# Changing a nanobody against a YgjP-like metallopeptidase domain

Target, a YgjP-like metallopeptidase domain-containing protein from Actinobacteria bacterium BACL2 MAG-121220-bin52: MGEEDLYKRSLELLAKYLPECPVKPASVTWRTMSERWGSCTTVERSIRISERLNGAPGYVLDYLLVHELIHLMIADHGPAFEALLARFELGKEASAYLEGYEAGVRAGN

Starting nanobody, numbered sequentially along the chain: QVQLQESGGGLVQAGGSLRLSCAASGSILVIVLYDWDRQAPGKQRELVATIIGEDGTIYADSVKGRFTISRDNAKNTVYLQMNSLKPEDTAVYYCNALVYNEDGGFTRYWGQGTQVTVSS

Folding the sequences together gives this model.
């Protein structure tokens, strides 16, 4: 999936899950990262998604996109953030996939 | 259960300054964002400025460089500093806020408005 498709998907998810958000991301890009699955620079409205997720199940990618899109409005992971993230129906499944991925990497080391 | 109260409006000569305040009270967990809107007689309400989180600001083109939105979270208050005022800025100014409430929901609340009149 290229970055143009990634950006288009982020706009679909923003409209579906975060209609209250008055801004759109300026960019959504793939990035090499090992410490986290994604990041958002709120002031720049820029979102980075780990390249490790390119080719992951669609619901996993969608979950991470929604997670980073929330950062357009909310910087910390407090109760308001969690309430917005809970709108995504497959959050538990996505979290389980990511935990399994991390456990597999640790076991392969 | 949340109330917004604007203050600081009034009559000012062109070129002058005013500072609007909007205090939020009630059952508030988090104020996600504040907007200032305005409505001039016979015109549609328009967005003037938004503050998202601590420092994410958006301004209408007509006010960029002249108006500054800011917030004080300890007081649950948003401000609009209006400099270099023009007769075209004459309007009722409304604040609104997107609030995360104790019931776990997100609700937008509106103030009653404050009149700003700029004489030429």
């Amino acid at each position: 999936m290229g970055e143009e498709d990634l950006y288009k998907r982020s706009l679909e998810l923003l409209a579906k899950y975060l209609p209250e958000c008055p801004v759109k991301p300026a960019s959504v890009t793939w990035r090499t990262m090992s410490e986290r699955w994604g990041s958002c620079t709120t002031v720049e409205r820029s979102i980075r998604i780990s390249e490790r997720l390119n080719g992951a199940p669609g619901y996993v990618l969608d979950y991470l996109l929604v997670h980073e899109l929330i950062h357009l409005m909310i910087a910390d992971h407090g109760p308001a953030f969690e309430a917005l993230l809970a709108r995504f129906e497959l959050g538990k499944e996505a979290s389980a996939y990511l935990e399994g991925y991390e456990a597999g990497v640790r076991a392969g080391n | 259960q949340v109330q917004l109260q604007e203050s600081g409006g009034g009559l000012v000569q062109a070129g002058g300054s005013l500072r609007l305040s909007c205090a939020a009270s009630g059952s508030i967990l988090v104020i996600v964002l504040y907007d200032w809107d305005r409505q001039a007689p016979g015109k549609q309400r328009e967005l003037v400025a938004t503050i998202i989180g601590e420092d994410g600001t958006i301004y209408a083109d007509s006010v960029k460089g002249r108006f500054t939105i800011s917030r004080d979270n300890a007081k649950n208050t948003v401000y609009l500093q209006m400099n270099s005022l023009k007769p075209e800025d004459t309007a009722v100014y409304y604040c609104n806020a997107l609030v995360y409430n104790e019931d776990g929901g997100f609700t937008r609340y509106w103030g009653q408005g404050t009149q700003v009149t700029v004489s030429s």

Nothing was measured in a lab, so every structure and every effect on binding below is a computed prediction.

Mutant 1 carried Phe106Ile in the binder's CDR3, where the phenylalanine had rested against the target's helical Ala80, Ala83 and Leu84. Think of Phe106Ile as a predicted downgrade to binding. The mutant could not be placed reliably on the target. Isoleucine is hydrophobic too, but probably lacked the ring's broad, flat surface. The starting design remained the incumbent, the best design so far.

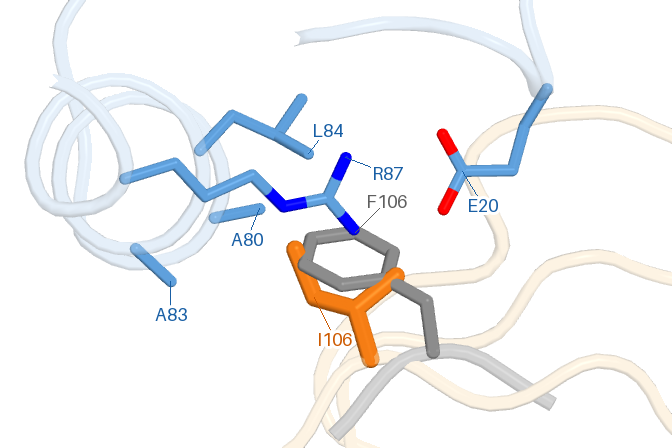
Phe106Ile near target Ala80, Ala83 and Leu84, with the old side chain gray, the new one orange and target residues blue. The close-ups each come from a single predicted structure, whose polar contacts are dashed; some don't hold up in repeat predictions, and the text doesn't count them.

Mutant 2 was Tyr34Trp + Ile58Val + Asp103Glu, one change in each CDR. Only Ile58 had a steady contact, with the target's loop residue Val23. Once this variant was adopted, the binder was predicted to bind about as before. Val58 merely grazed Val23, and the other two stayed off the target, suggesting that this contact could be trimmed at little cost. The incumbent was kept.

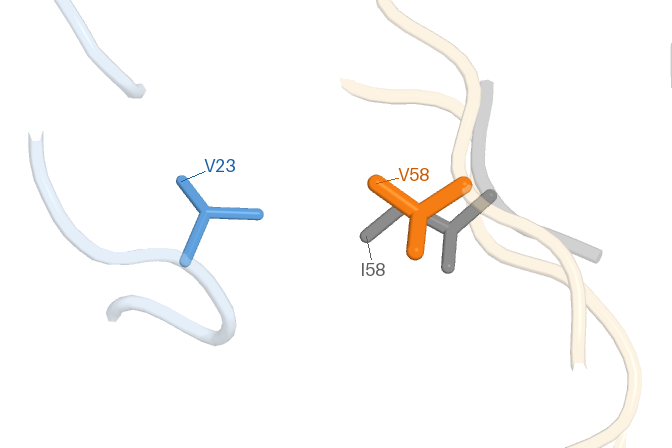
Ile58Val beside target Val23.

Mutant 3 was Gly105Lys, at a CDR3 position with no lasting target contact. With Gly105Lys, the binder was predicted to bind far more readily, and it became the incumbent. Lys105 made no steady contact either, but the pose shifted. Binder Asp55 gained hydrogen bonds to target Thr42 and the Val43 backbone, and binder Leu29 reached Ala80. Binder Leu98, Tyr100 and Phe106 left target Glu20, Pro79 and Ala80, respectively. Replacing a flexible glycine may have reshaped the loop, an indirect effect at most.

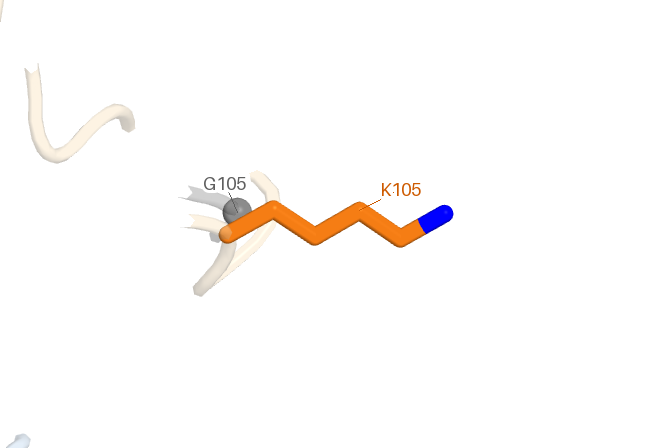
Gly105Lys with the two designs overlaid and no target residue near enough to draw.

Mutant 4 was Asp55Phe in CDR2, where the aspartate had nestled against target Thr42 and Val43 and hydrogen-bonded to both. Predicted binding after Asp55Phe deteriorated, so the incumbent stood. Phe55 touched only Val43, and the pose shifted, restoring some starting contacts while binder Ile52 and Tyr100 lost target Leu72 and Leu84. A phenyl ring cannot replace a carboxylate's hydrogen bonds, which likely contributed.

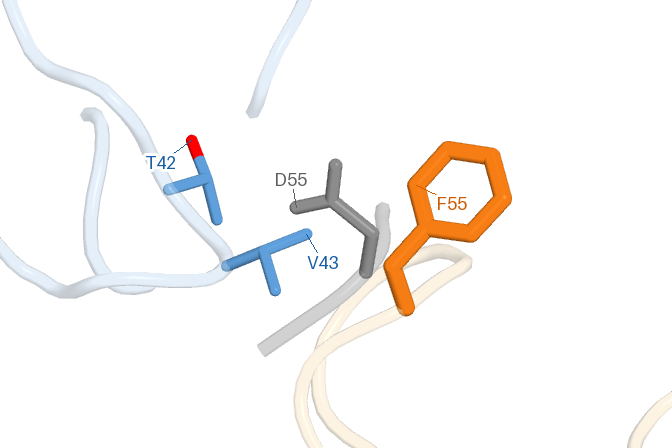
Asp55Phe beside target Thr42 and Val43.

Mutant 5 was Gly56Ser, at a CDR2 glycine that had only brushed target Thr42 and Val43. Think of Gly56Ser as roughly neutral for predicted binding. Ser56 found no steady partner. Binder Asp55 lost its hydrogen bond to Thr42, among other losses, while binder Ile58, Leu98 and Tyr100 regained starting contacts. These exchanges may have balanced out, and that one hydrogen bond did not appear indispensable. The change was dropped.

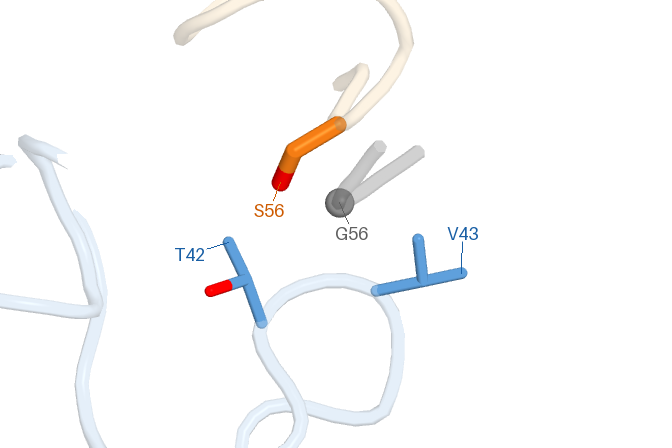
Gly56Ser beside target Thr42 and Val43.

Mutant 6 was Tyr100Leu + Phe106Leu in CDR3. In the incumbent, Tyr100 lay on target Ala80, Ala83 and Leu84, and Phe106 on Glu20, Met73 and Leu84. Once this variant was adopted, the binder was expected to bind far more loosely, and it was discarded. No dependable pose emerged. Two leucines probably covered this largely nonpolar surface less well than two rings, though the cost could not be divided between them.

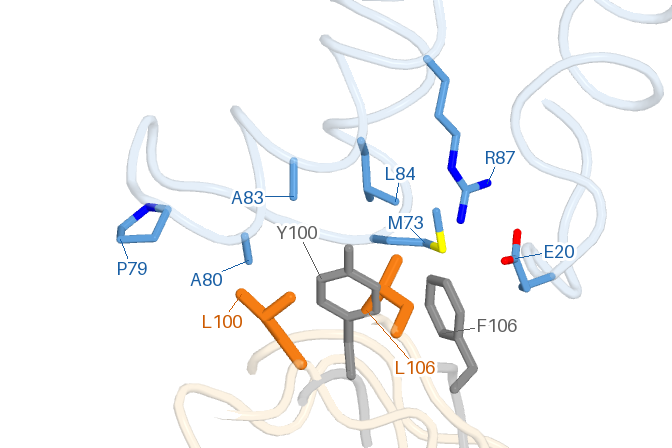
Tyr100Leu + Phe106Leu among target Glu20, Met73, Ala80, Ala83 and Leu84.

Mutant 7 was Phe106Thr alone, replacing the ring that met target Glu20, Met73 and Leu84. With Phe106Thr, the binder was predicted to bind much less readily, and the incumbent stayed. Again the binder's placement was uncertain. Threonine is small and partly polar, but since hydrophobic isoleucine had also fared poorly, the position seemed to need aromatic size and shape.

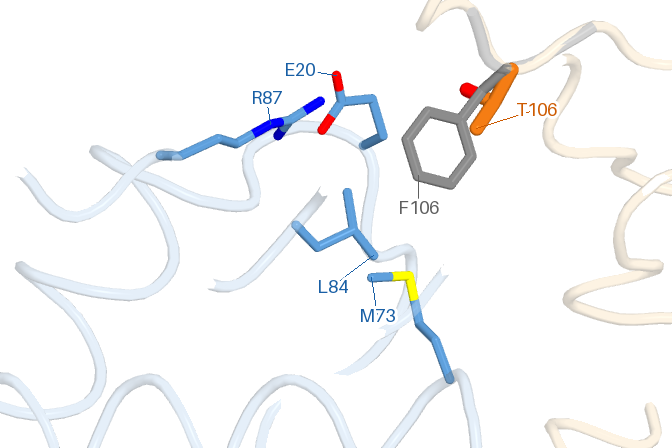
Phe106Thr overlaid on the earlier pose, near target Glu20, Met73 and Leu84.

Mutant 8 was Ile52Leu in CDR2, where the isoleucine had bridged target Pro22, Val23, Leu72 and Met73. Predicted binding after Ile52Leu deteriorated sharply, and the change was dropped. Leu52 kept only Pro22 and Met73, and binder Asp55 lost both hydrogen bonds, despite a few new contacts elsewhere. Leucine branches one carbon farther from the backbone than isoleucine, a shape that may have seated CDR2 differently.

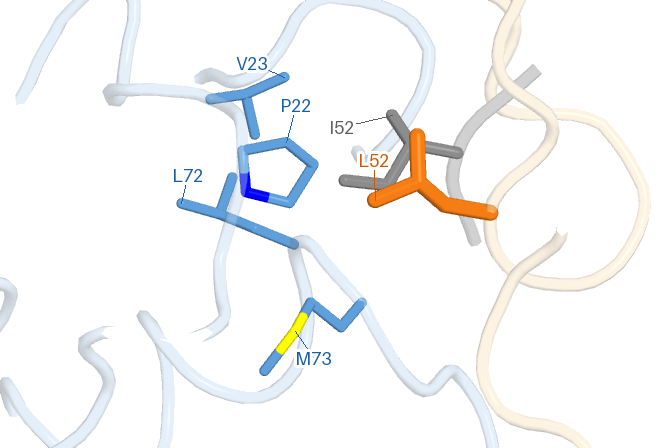
Ile52Leu among target Pro22, Val23, Leu72 and Met73.

Mutant 9 was Gly56Ile, at the glycine that skimmed target Thr42 and Val43. Think of Gly56Ile as a predicted upgrade to binding, and as the new incumbent. Ile56 reached target Val23, Arg45 and Leu72, while binder Ile52 gave up Leu72. A larger nonpolar side chain apparently filled space that neither glycine nor serine could occupy.

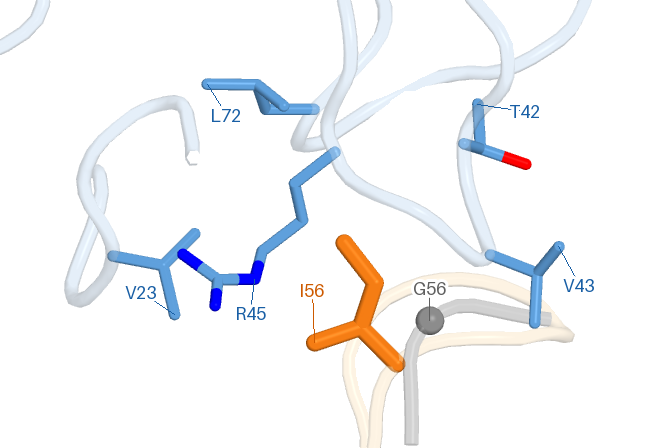
Gly56Ile with target Val23, Thr42, Val43, Arg45 and Leu72.

Mutant 10 was Ile52Val + Glu102Gly + Asp103Ser. Ile52 had been touching target Pro22, Val23 and Met73, while the two CDR3 acids had no steady partners. Once this variant was adopted, the binder was predicted to bind more tightly, and it became the incumbent. Val52 held Pro22 and Met73, binder Ile58 gained Pro22, and Gly102 and Ser103 stayed off the target. Leu52 had kept the same two partners, so valine's isoleucine-like branching may have mattered more than its contacts. Shedding two negative charges could also have helped, and no change could be credited alone.

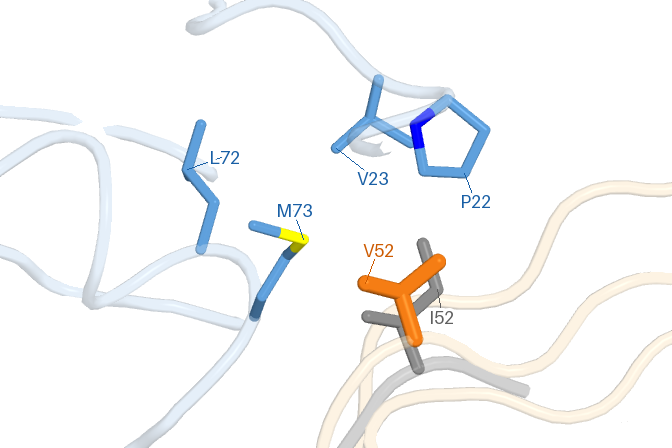
Ile52Val among target Pro22, Val23, Leu72 and Met73.

Mutant 11 was Thr50Val + Ile58Tyr in CDR2. Thr50 had lightly touched target Pro22, and Ile58 had leaned on Pro22 and Val23. With these changes, the binder was predicted to bind far less readily, so the incumbent remained. No trustworthy pose was found. Tyrosine may have crowded the target loop, but the loss of the Thr50 hydroxyl could not be ruled out as a cause.

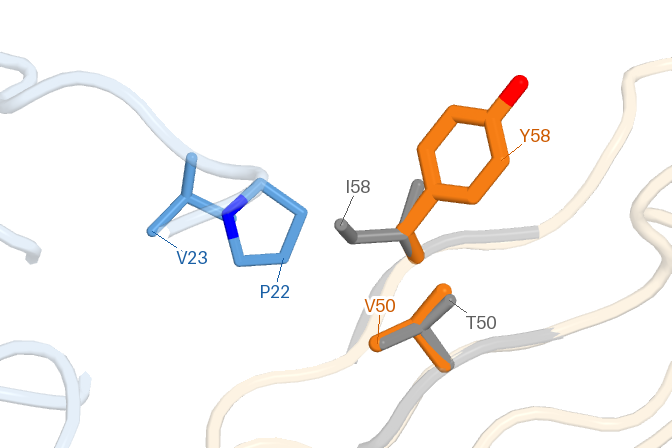
Thr50Val + Ile58Tyr overlaid on the earlier pose, beside target Pro22 and Val23.

Mutant 12 was Tyr100Gly, removing the CDR3 ring that covered target Pro79, Ala80 and Ala83. Predicted binding after Tyr100Gly deteriorated greatly, and the incumbent held. Gly100 had no steady contact, and the binder took a different pose. Small alanines leave a helix face open to a flat ring, so the tyrosine had probably served as an anchor.

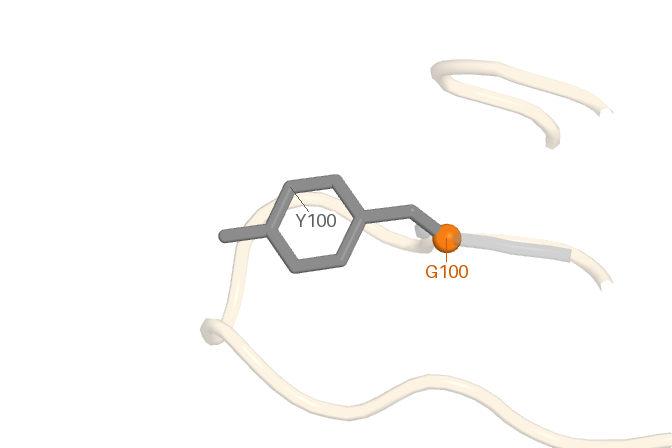
Tyr100Gly with the two designs overlaid and no target residue near enough to draw.

Mutant 13 was Gly53Ser + Asn101Thr. Gly53 in CDR2 had just grazed target Leu72 and Met73, and Asn101 in CDR3 had no steady contact. Think of this pair as an upgrade to predicted binding, carried forward as the incumbent. Neither new residue engaged the target steadily. Binder Val32 and Thr50 settled against target Ile74 and Pro22, while Ile56 lost Arg45. The loops may have adjusted subtly, but the contacts did not reveal which change mattered.

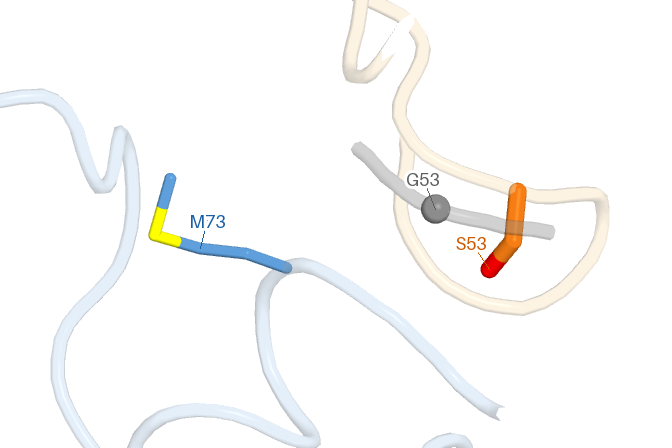
Gly53Ser near target Met73.

Mutant 14 was Gly104Lys, at a CDR3 glycine in glancing contact with target Ala83. Once Gly104Lys was adopted, the binder was expected to bind much as before. Lys104 lay against Ala83, but this contact at the edge of the interface apparently added little. The incumbent was retained.

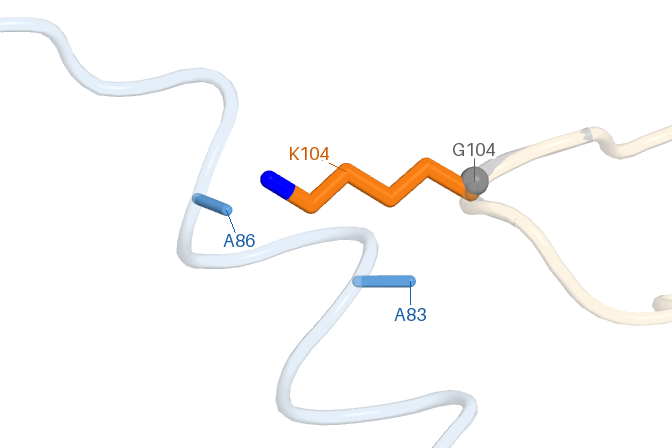
Gly104Lys beside target Ala83 and Ala86.

Mutant 15 was Asp55Ile + Ile58Leu + Leu98Ile. Asp55 had touched target Thr42 and Val43, hydrogen-bonding to Thr42, while Ile58 had met Pro22 and Val23, and Leu98 in CDR3 had met Glu20. With these changes, the binder was predicted to bind less readily, and they were dropped. Ile55 kept only Val43, Leu58 only Val23, and Ile98 still reached Glu20. Binder Ile56 gained Thr42 and Arg45, while Val32 lost Ile74. Losing the aspartate was a plausible cause, echoing Asp55Phe, though it was not isolated here.

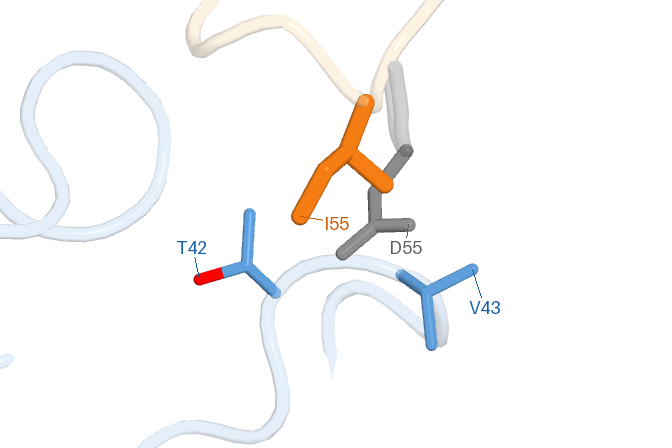
Asp55Ile beside target Thr42 and Val43.

Mutant 16 was Asp55Lys + Ile58Asp, replacing the CDR2 residues that engaged target Thr42 and Val43, and Pro22 and Val23, respectively. Predicted binding after these changes deteriorated severely, leaving the incumbent in place. Lys55 touched Val43 without a hydrogen bond, and Asp58 had no steady contact, although binder Ile56 gained Thr42. Reversing the charge at 55 and putting a charge beside a nonpolar loop may both have hurt.

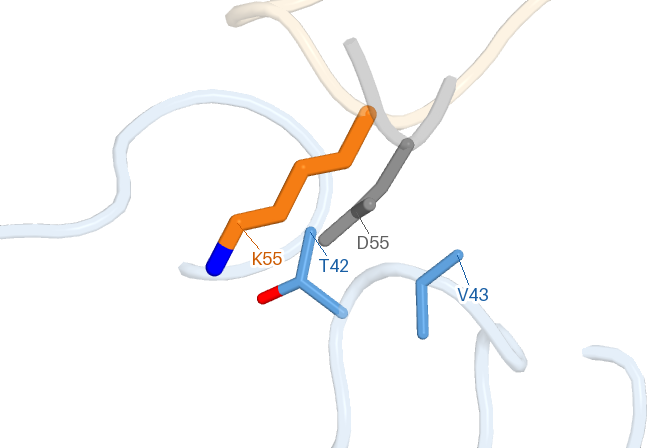
Asp55Lys beside target Thr42 and Val43.

The best design was mutant 13, which had accumulated Ile52Val + Gly53Ser + Gly56Ile + Asn101Thr + Glu102Gly + Asp103Ser + Gly105Lys. It was predicted to bind far better than the start, with a confidently modelled interface.

Final nanobody: QVQLQESGGGLVQAGGSLRLSCAASGSILVIVLYDWDRQAPGKQRELVATIVSEDITIYADSVKGRFTISRDNAKNTVYLQMNSLKPEDTAVYYCNALVYTGSGKFTRYWGQGTQVTVSS

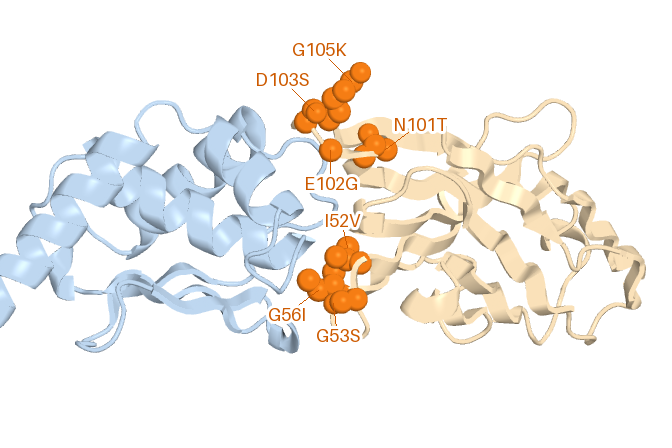
The final complex, with the target pale blue, the binder pale orange and side chains that differ from the start as orange spheres.

For this target, the predictions favored aromatic rings at binder Tyr100 and Phe106, covering the helix face formed by target Pro79, Ala80, Ala83 and Leu84. They favored compact, branched hydrophobic residues in CDR2, with Val52, Ile56 and Ile58 sharing target Pro22, Val23, Leu72 and Met73, and an aspartate at 55 to hydrogen-bond with target Thr42. Binder Val30, Val32, Leu33, Thr50 and Leu98 supplied further packing. Lysine at 105 was strongly favored over glycine despite making no steady contact.

The predictions argued against smaller, nonaromatic residues at 100 and 106, leucine at 52, and hydrophobic or positive replacements for Asp55. Tyrosine and aspartate at 58 also looked unfavorable, although each was tried only alongside another change.